# A nanobody interface with a Bacillales universal stress protein

## The starting complex

The starting design was a 113-residue nanobody whose three complementarity-determining regions (CDRs) lay against strands and a neighbouring helical surface of its target, a universal stress protein family member from Bacillales. All structures and effects on binding were predicted computationally rather than measured.

Target sequence: MFSKIILAADGSDHSVRAAKKALELARISESPAIELLHVVSGSTSKTDVLHHGDSDSATRKRLKELEPIVNMIEAENIPVSIEMITASSNVAESIIKHVNDVHPDVLVLGSRGLSSVQTMVLGSVSHKVMKYVKAPVMMVK

Starting nanobody: QVQLQESGGGLVQPGGSLRLSCAASGTRISFSEMGWYRQAPGKERELVASISILGRTKYAESVEGRFTISRDNVKNTLYLQMNSLKPEDTAMYYCRDINRSSWGQGTQVTVSS

Structure prediction before any mutation:
């Protein structure tokens, strides 16, 4: 039923609650897979790489932020991957394009899962994502 | 976009060893569960070994104790160390990004007495 699930995650308590619901959907699916979608600031991401000279250091930092959620999913033997979106100028459009290209069965997001650009859950980024993403969207409070 | 290129296959005697490599591009292998699969002539492609994002490994019963999956996140390369090889291990071996369902082109392993 929900075999391909995208979970928007930033490592917050809101993302943990969203992850729990994504796991409930996965448990009722025949061959589930979860993609953790994590948005990073383009300036921060590029600056980290250039200043450190080591993309593995930035990669380890991002993995550490998501580790609690990855552990929850792996503990249930559900395939998981991480997708990083570098949002340089238009966070909402980048998210919408990615999700619509992937064609997931559902996009799951928490109340703050898209607030990495300091917007409210129902701010401009979340509003555009819900409006233009073609897949079903589950918002977890 | 995701490209996986296997290497390291070849002809080896029973009891021998090989190390397969899979160079990845278009993705970070540390961000996905990665696996090695094999397909013998006339058989279905089967999972040989996998390694999760957090480093949890799984092995097919037929290879457990003989094969070791590992990765180098700096080189973005997946490995399969194959020891104590048997004629039954003869197959085309494929690297896979499991969650994205991306495959490499394969590398042949032949174990002949």

Residues are numbered sequentially along each chain, not by an antibody scheme. In CDR1, Phe31 rested against target Thr59, Leu63, Ile82 and Met84, and its backbone hydrogen-bonded to that of Ile82. In CDR2, Ile53 spanned target helix and strand, Leu54 lay along the helix, and Ser52 and Arg56 engaged target Glu74. In CDR3, Asn99 hydrogen-bonded to the strands and Arg100 formed a salt bridge with target Glu83.

Each candidate was compared with its parent, the best design up to that point. All mutations were in the binder.

## The CDR loops across helix and strand

The binder was altered by Arg28→Ile, and its predicted grip on the target tightened. This CDR1 arginine had only grazed target Ser55 and Thr59, and isoleucine made similarly faint contact with target Val49. Such marginal contacts did not explain the gain. Ile28 was carried forward.

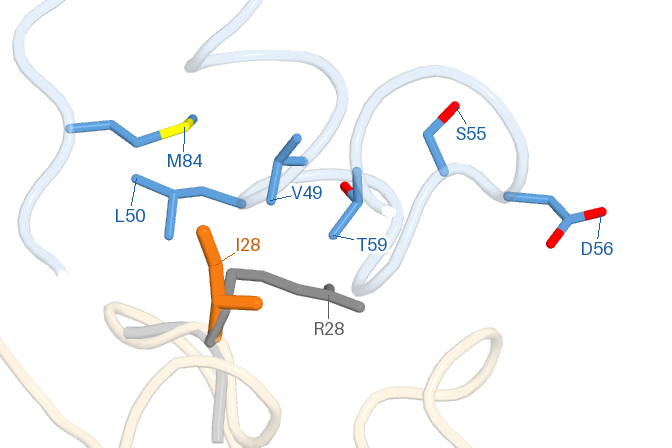
Arg28→Ile beside target Val49, Ser55 and Thr59, with the old side chain gray, the new one orange and target residues blue. Throughout, dashed lines are the polar contacts of just the one model drawn; the description keeps to bonds found in a majority of the models.

Once Phe31→Met and Ser52→Asn were introduced, the nanobody became a far weaker predicted binder. The original residues had engaged the target's hydrophobic patch around Leu63 and its Glu74, respectively. The candidate could not be placed reliably on the target, so its contacts offered no explanation, and it was discarded.

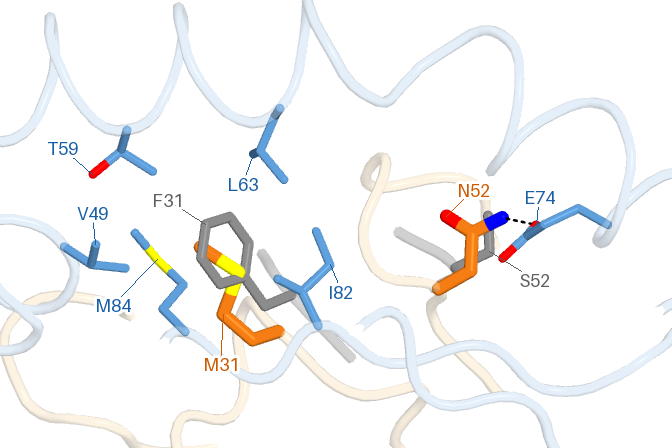
Phe31→Met and Ser52→Asn with target Leu63, Glu74, Ile82 and Met84.

The main consequence of Phe31→Ile with Ser52→Arg was a greatly weakened computed interaction. Ile31 touched only target Ile82 and lacked the backbone hydrogen bond. Arg52 bonded to the backbone of target Glu74, which lost its bond to the binder's Leu54 backbone and its salt bridge with binder Arg56. Either disturbance could have been responsible, and neither mutation was kept.

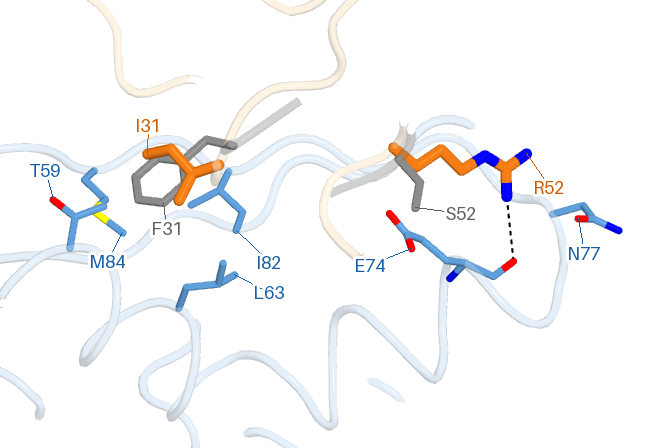
Phe31→Ile and Ser52→Arg with target Thr59, Leu63, Glu74 and Ile82.

For Glu33→His with Ile98→Val, the prediction was much stronger binding. In the parent, Glu33 had merely brushed target Val80 and Ile98 had made no lasting contact, whereas both replacements settled against target Pro79. Binder Ser52 and Arg56 also closed onto target Glu74, and binder Asn99 regained its bond to the target Ile34 backbone. A closer fit around the proline may have seated all three loops better, although the mutations' shares could not be separated. Both entered the parent.

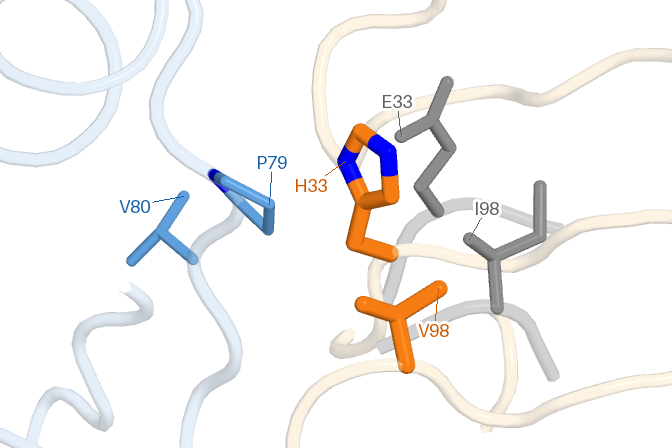
Glu33→His and Ile98→Val with target Pro79 and Val80.

The candidate with Gly26→Asp and Ile53→Val was expected to bind about as avidly as the parent. Asp26 added a salt bridge with target Lys46. The shorter Val53 kept target Val70 and its backbone bond to Glu74, but no longer reached the strand from Val80 to Ile82. Gain and loss may have cancelled, and the parent was retained.

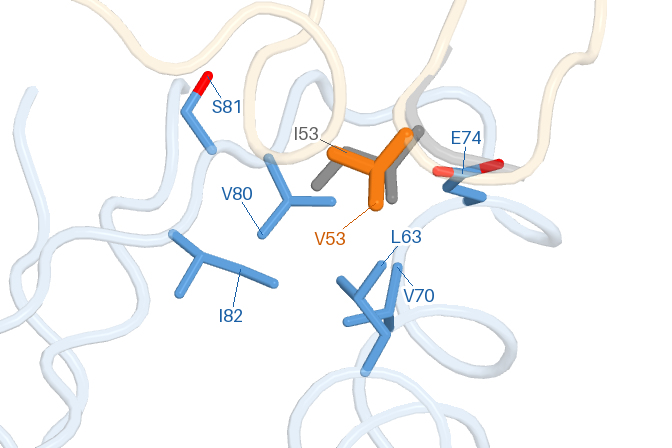
Ile53→Val with target Val70, Glu74, Val80, Ser81 and Ile82.

## CDR1 and the strand contacts of CDR3

When Phe31→Tyr and Asn99→Gln were modelled, the complex was severely destabilized. Tyr31 kept the backbone bond to target Ile82 but lost Leu63 and Met84, perhaps because its hydroxyl suited that nonpolar surface poorly. The longer Gln99 still bonded to target Ile34 and Ser81, yet gave up Pro79, as did binder Val98. The loss could not be assigned to one site, and the pair was dropped.

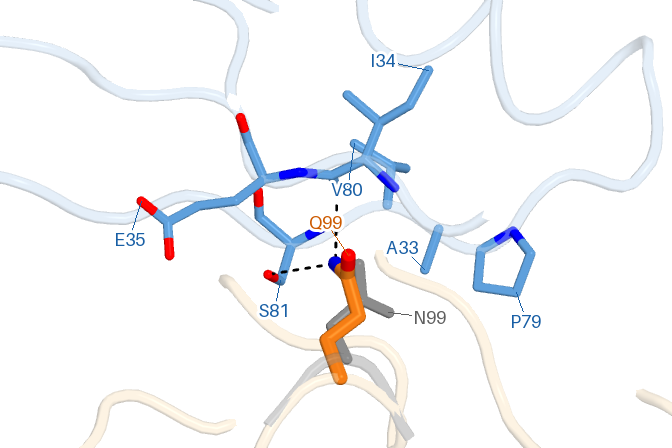
Asn99→Gln with target Ala33, Ile34, Pro79, Val80 and Ser81.

The parent was modified by Ser30→Thr and Arg100→Phe, which greatly loosened its computed hold. Thr30 exchanged contact with target Asp54 for glancing contact with Thr59 and Leu63. Arg100 had paired with target Glu83 and bonded to the Ile82 backbone, whereas phenylalanine, whose side chain can do neither, only skimmed target Glu35. The candidate was set aside.

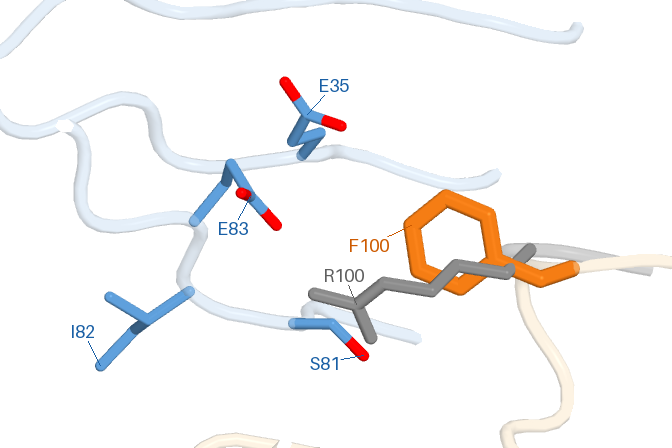
Arg100→Phe with target Glu35, Ser81, Ile82 and Glu83.

With Ser30→Thr introduced alone, predicted binding became neither appreciably tighter nor weaker. Threonine again left target Asp54 for the fringe of Thr59 and Leu63, apparently at little cost. This pointed to Arg100→Phe as the main source of the preceding loss. The parent stayed unchanged.

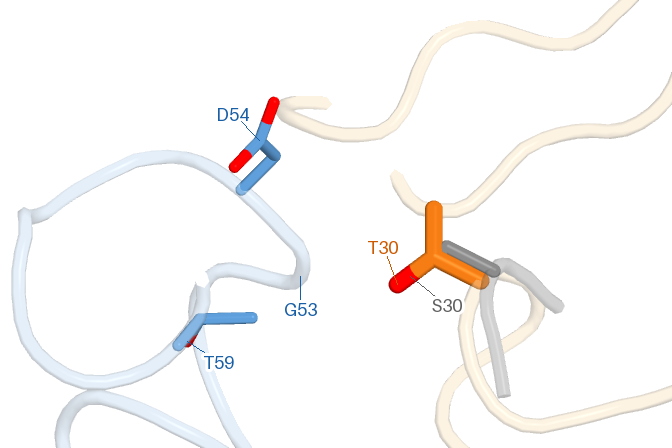
Ser30→Thr with target Gly53, Asp54 and Thr59.

## CDR2 and the helix around target Glu74

The effect of Leu54→His was to weaken the modelled interaction sharply. Like leucine, histidine lay against target Glu67, Val70, Asn71 and Glu74, and it added hydrogen bonds to the polar members of that group. However, binder Arg56 lost its bond to target Asn71 and its salt bridge with Glu74. Histidine may have competed for its neighbour's partners, and Leu54 was kept.

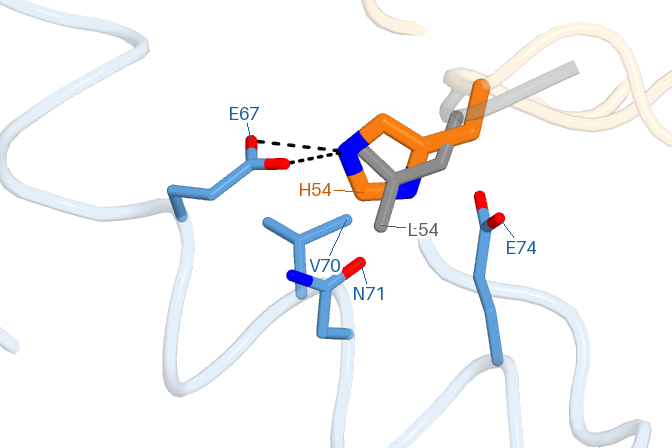
Leu54→His with target Glu67, Val70, Asn71 and Glu74.

Arg56→Gly and Val98→Phe were together predicted to weaken binding greatly. Lacking a side chain, glycine surrendered the arginine's interactions with target Asn71 and Glu74. Phe98 still met target Pro79, but adjacent binder Asn99 lost that proline and its bond to target Ser81. Lost charge pairing and crowding in CDR3 were both plausible causes. Neither mutation was adopted.

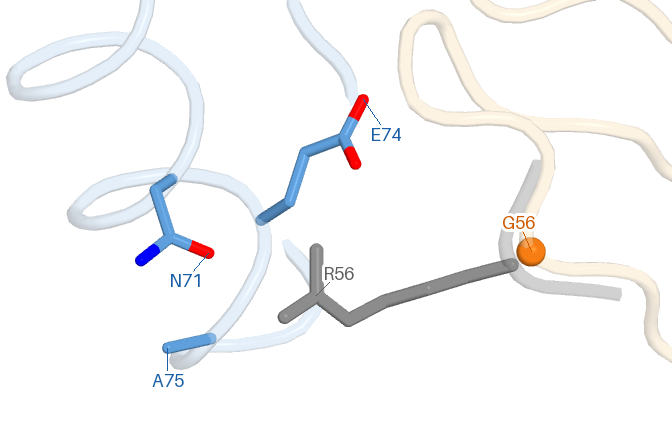
Arg56→Gly with target Asn71, Glu74 and Ala75.

The binder with Leu54→Asn was expected to bind less avidly than the parent. Asparagine hydrogen-bonded to target Asn71 and Glu74 but withdrew from Glu67 and Val70, and binder Arg56 again lost its salt bridge and its bond to target Asn71. As with histidine, a polar side chain here seemed to disturb more than it supplied. The parent stood.

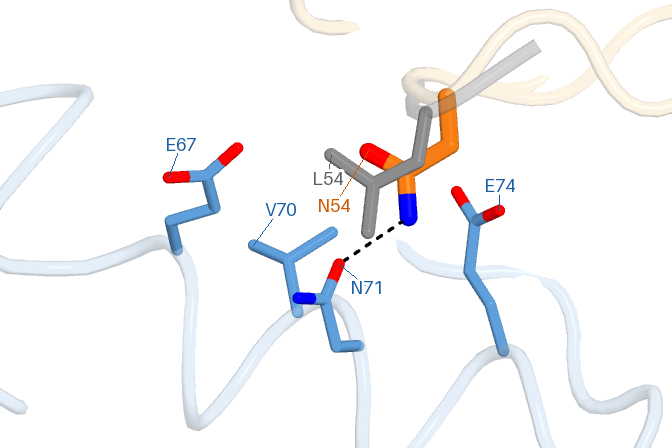
Leu54→Asn with target Glu67, Val70, Asn71 and Glu74.

When Ser52→Leu was modelled, the complex was destabilized. Leucine remained against target Glu74 but could not replace the serine's hydrogen bond, and binder His33 lost contact with target Pro79. A small hydroxyl-bearing residue probably suited the carboxylate better than a bulky hydrocarbon, and Ser52 was retained.

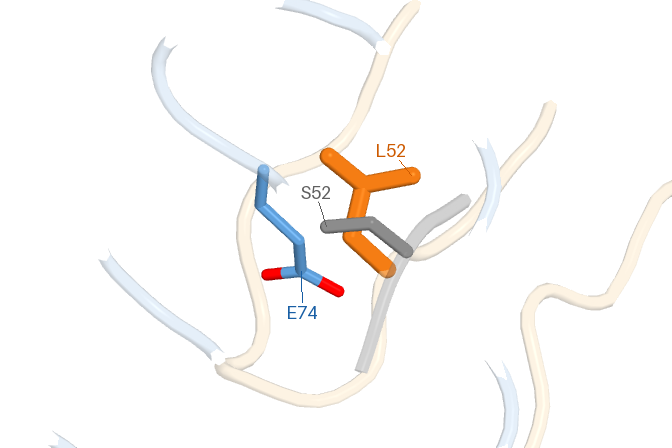
Ser52→Leu with target Glu74.

## The target surface from Pro79 to Met84

Altering the binder by Ile53→Pro and Arg100→Tyr left its predicted grip far looser. Proline, which has no backbone NH, lost the bond to target Glu74 and touched only Val80. Tyr100 bonded to target Glu35 in place of the arginine's links to Ile82 and Glu83. Either change could have accounted for the decline, and both were rejected.

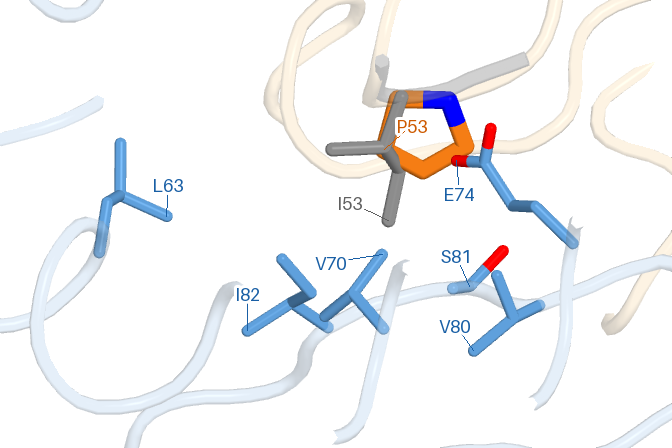
Ile53→Pro with target Val70, Glu74, Val80, Ser81 and Ile82.

Once His33→Lys was introduced, the nanobody became a weaker predicted binder. Lysine left target Pro79 and scarcely reached Val80, while binder Ser52 and Arg56 sat less closely against target Glu74. Glutamate had also missed the proline, suggesting that a compact ring fitted here better than a flexible, charged chain. His33 remained.

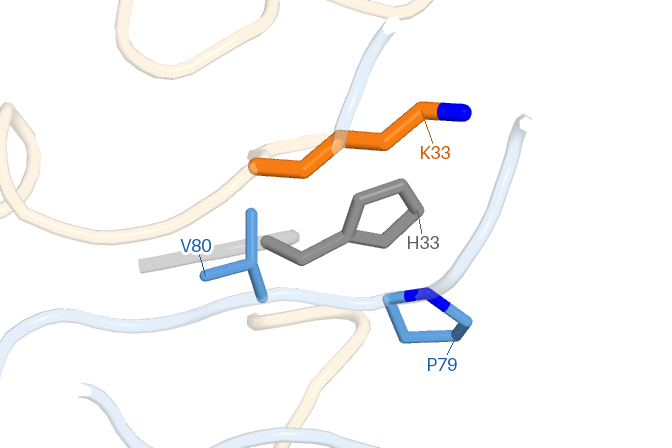
His33→Lys with target Pro79 and Val80.

The result of Leu54→Val with Asn99→Ser was a much weaker computed interaction. Val54 made only tenuous contact with the target helix. Ser99 stayed against target Val80 and Ser81 and bonded to the Val80 backbone, but lost the asparagine's bonds to target Ile34, Pro79 and Ser81. Both side chains may have been too short, and neither was carried forward.

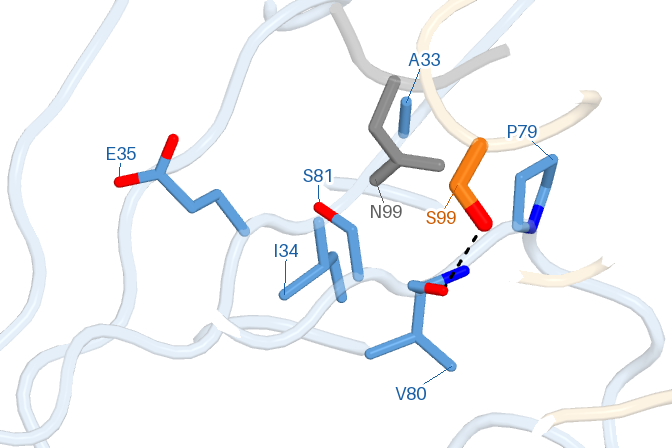
Asn99→Ser with target Ile34, Pro79, Val80 and Ser81.

For Ser30→Glu with Phe31→Leu, the prediction was stronger binding. Glu30 left target Asp54 and lightly touched Thr59, Arg60 and Leu63. Leu31 preserved the phenylalanine's contacts with target Thr59, Leu63, Ile82 and Met84, including the backbone bond. An easier hydrophobic fit or attraction to target Arg60 may have helped, but the contacts did not establish a cause. Both mutations were kept.

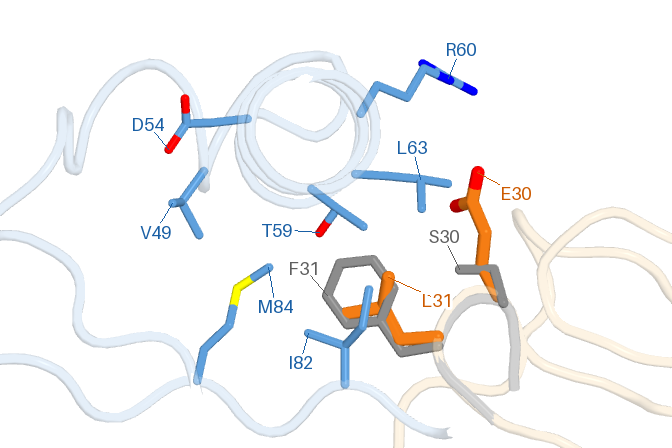
Ser30→Glu and Phe31→Leu with target Asp54, Thr59, Arg60, Leu63, Ile82 and Met84.

## The interface as a whole

The best design combined Arg28→Ile, Ser30→Glu, Phe31→Leu, Glu33→His and Ile98→Val. It was predicted to bind far better than the starting nanobody, through a confidently modelled interface.

Final sequence: QVQLQESGGGLVQPGGSLRLSCAASGTIIELSHMGWYRQAPGKERELVASISILGRTKYAESVEGRFTISRDNVKNTLYLQMNSLKPEDTAMYYCRDVNRSSWGQGTQVTVSS

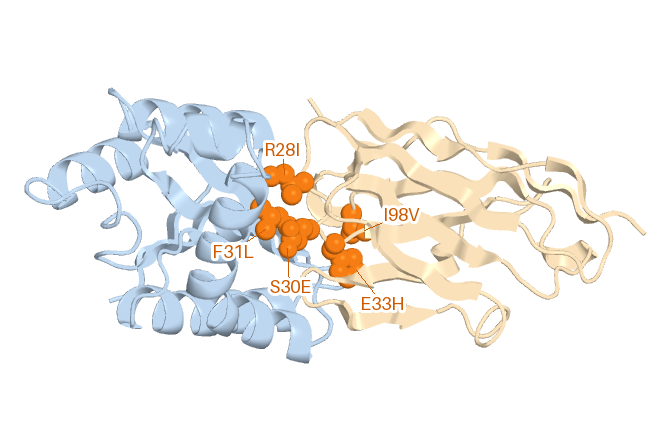
The whole final complex, with the target pale blue, the binder pale orange and side chains that differ from the start as orange spheres.

The predictions favoured nonpolar binder side chains that covered the target's helix and adjoining strand. Leucine or phenylalanine at position 31 reached the whole hydrophobic patch, Ile53 joined helix to strand, and Leu54 covered the helix without disturbing Arg56. Valine at position 53 was tolerated alongside Asp26. Target Pro79 was best served by the compact pairing of His33 and Val98, whereas binder position 30 accepted several side chains.

The favoured polar residues were a small hydrogen-bond donor at 52 and arginine at 56 for target Glu74, asparagine at 99 to link the strands, and arginine at 100 for target Glu83. The predictions argued against polar residues at 54, bulk at 52, lysine at 33 and, from paired mutations, aromatic residues at 100 or a change of length at 99. Added hydrogen bonds brought no predicted benefit when an existing salt bridge was lost in the exchange.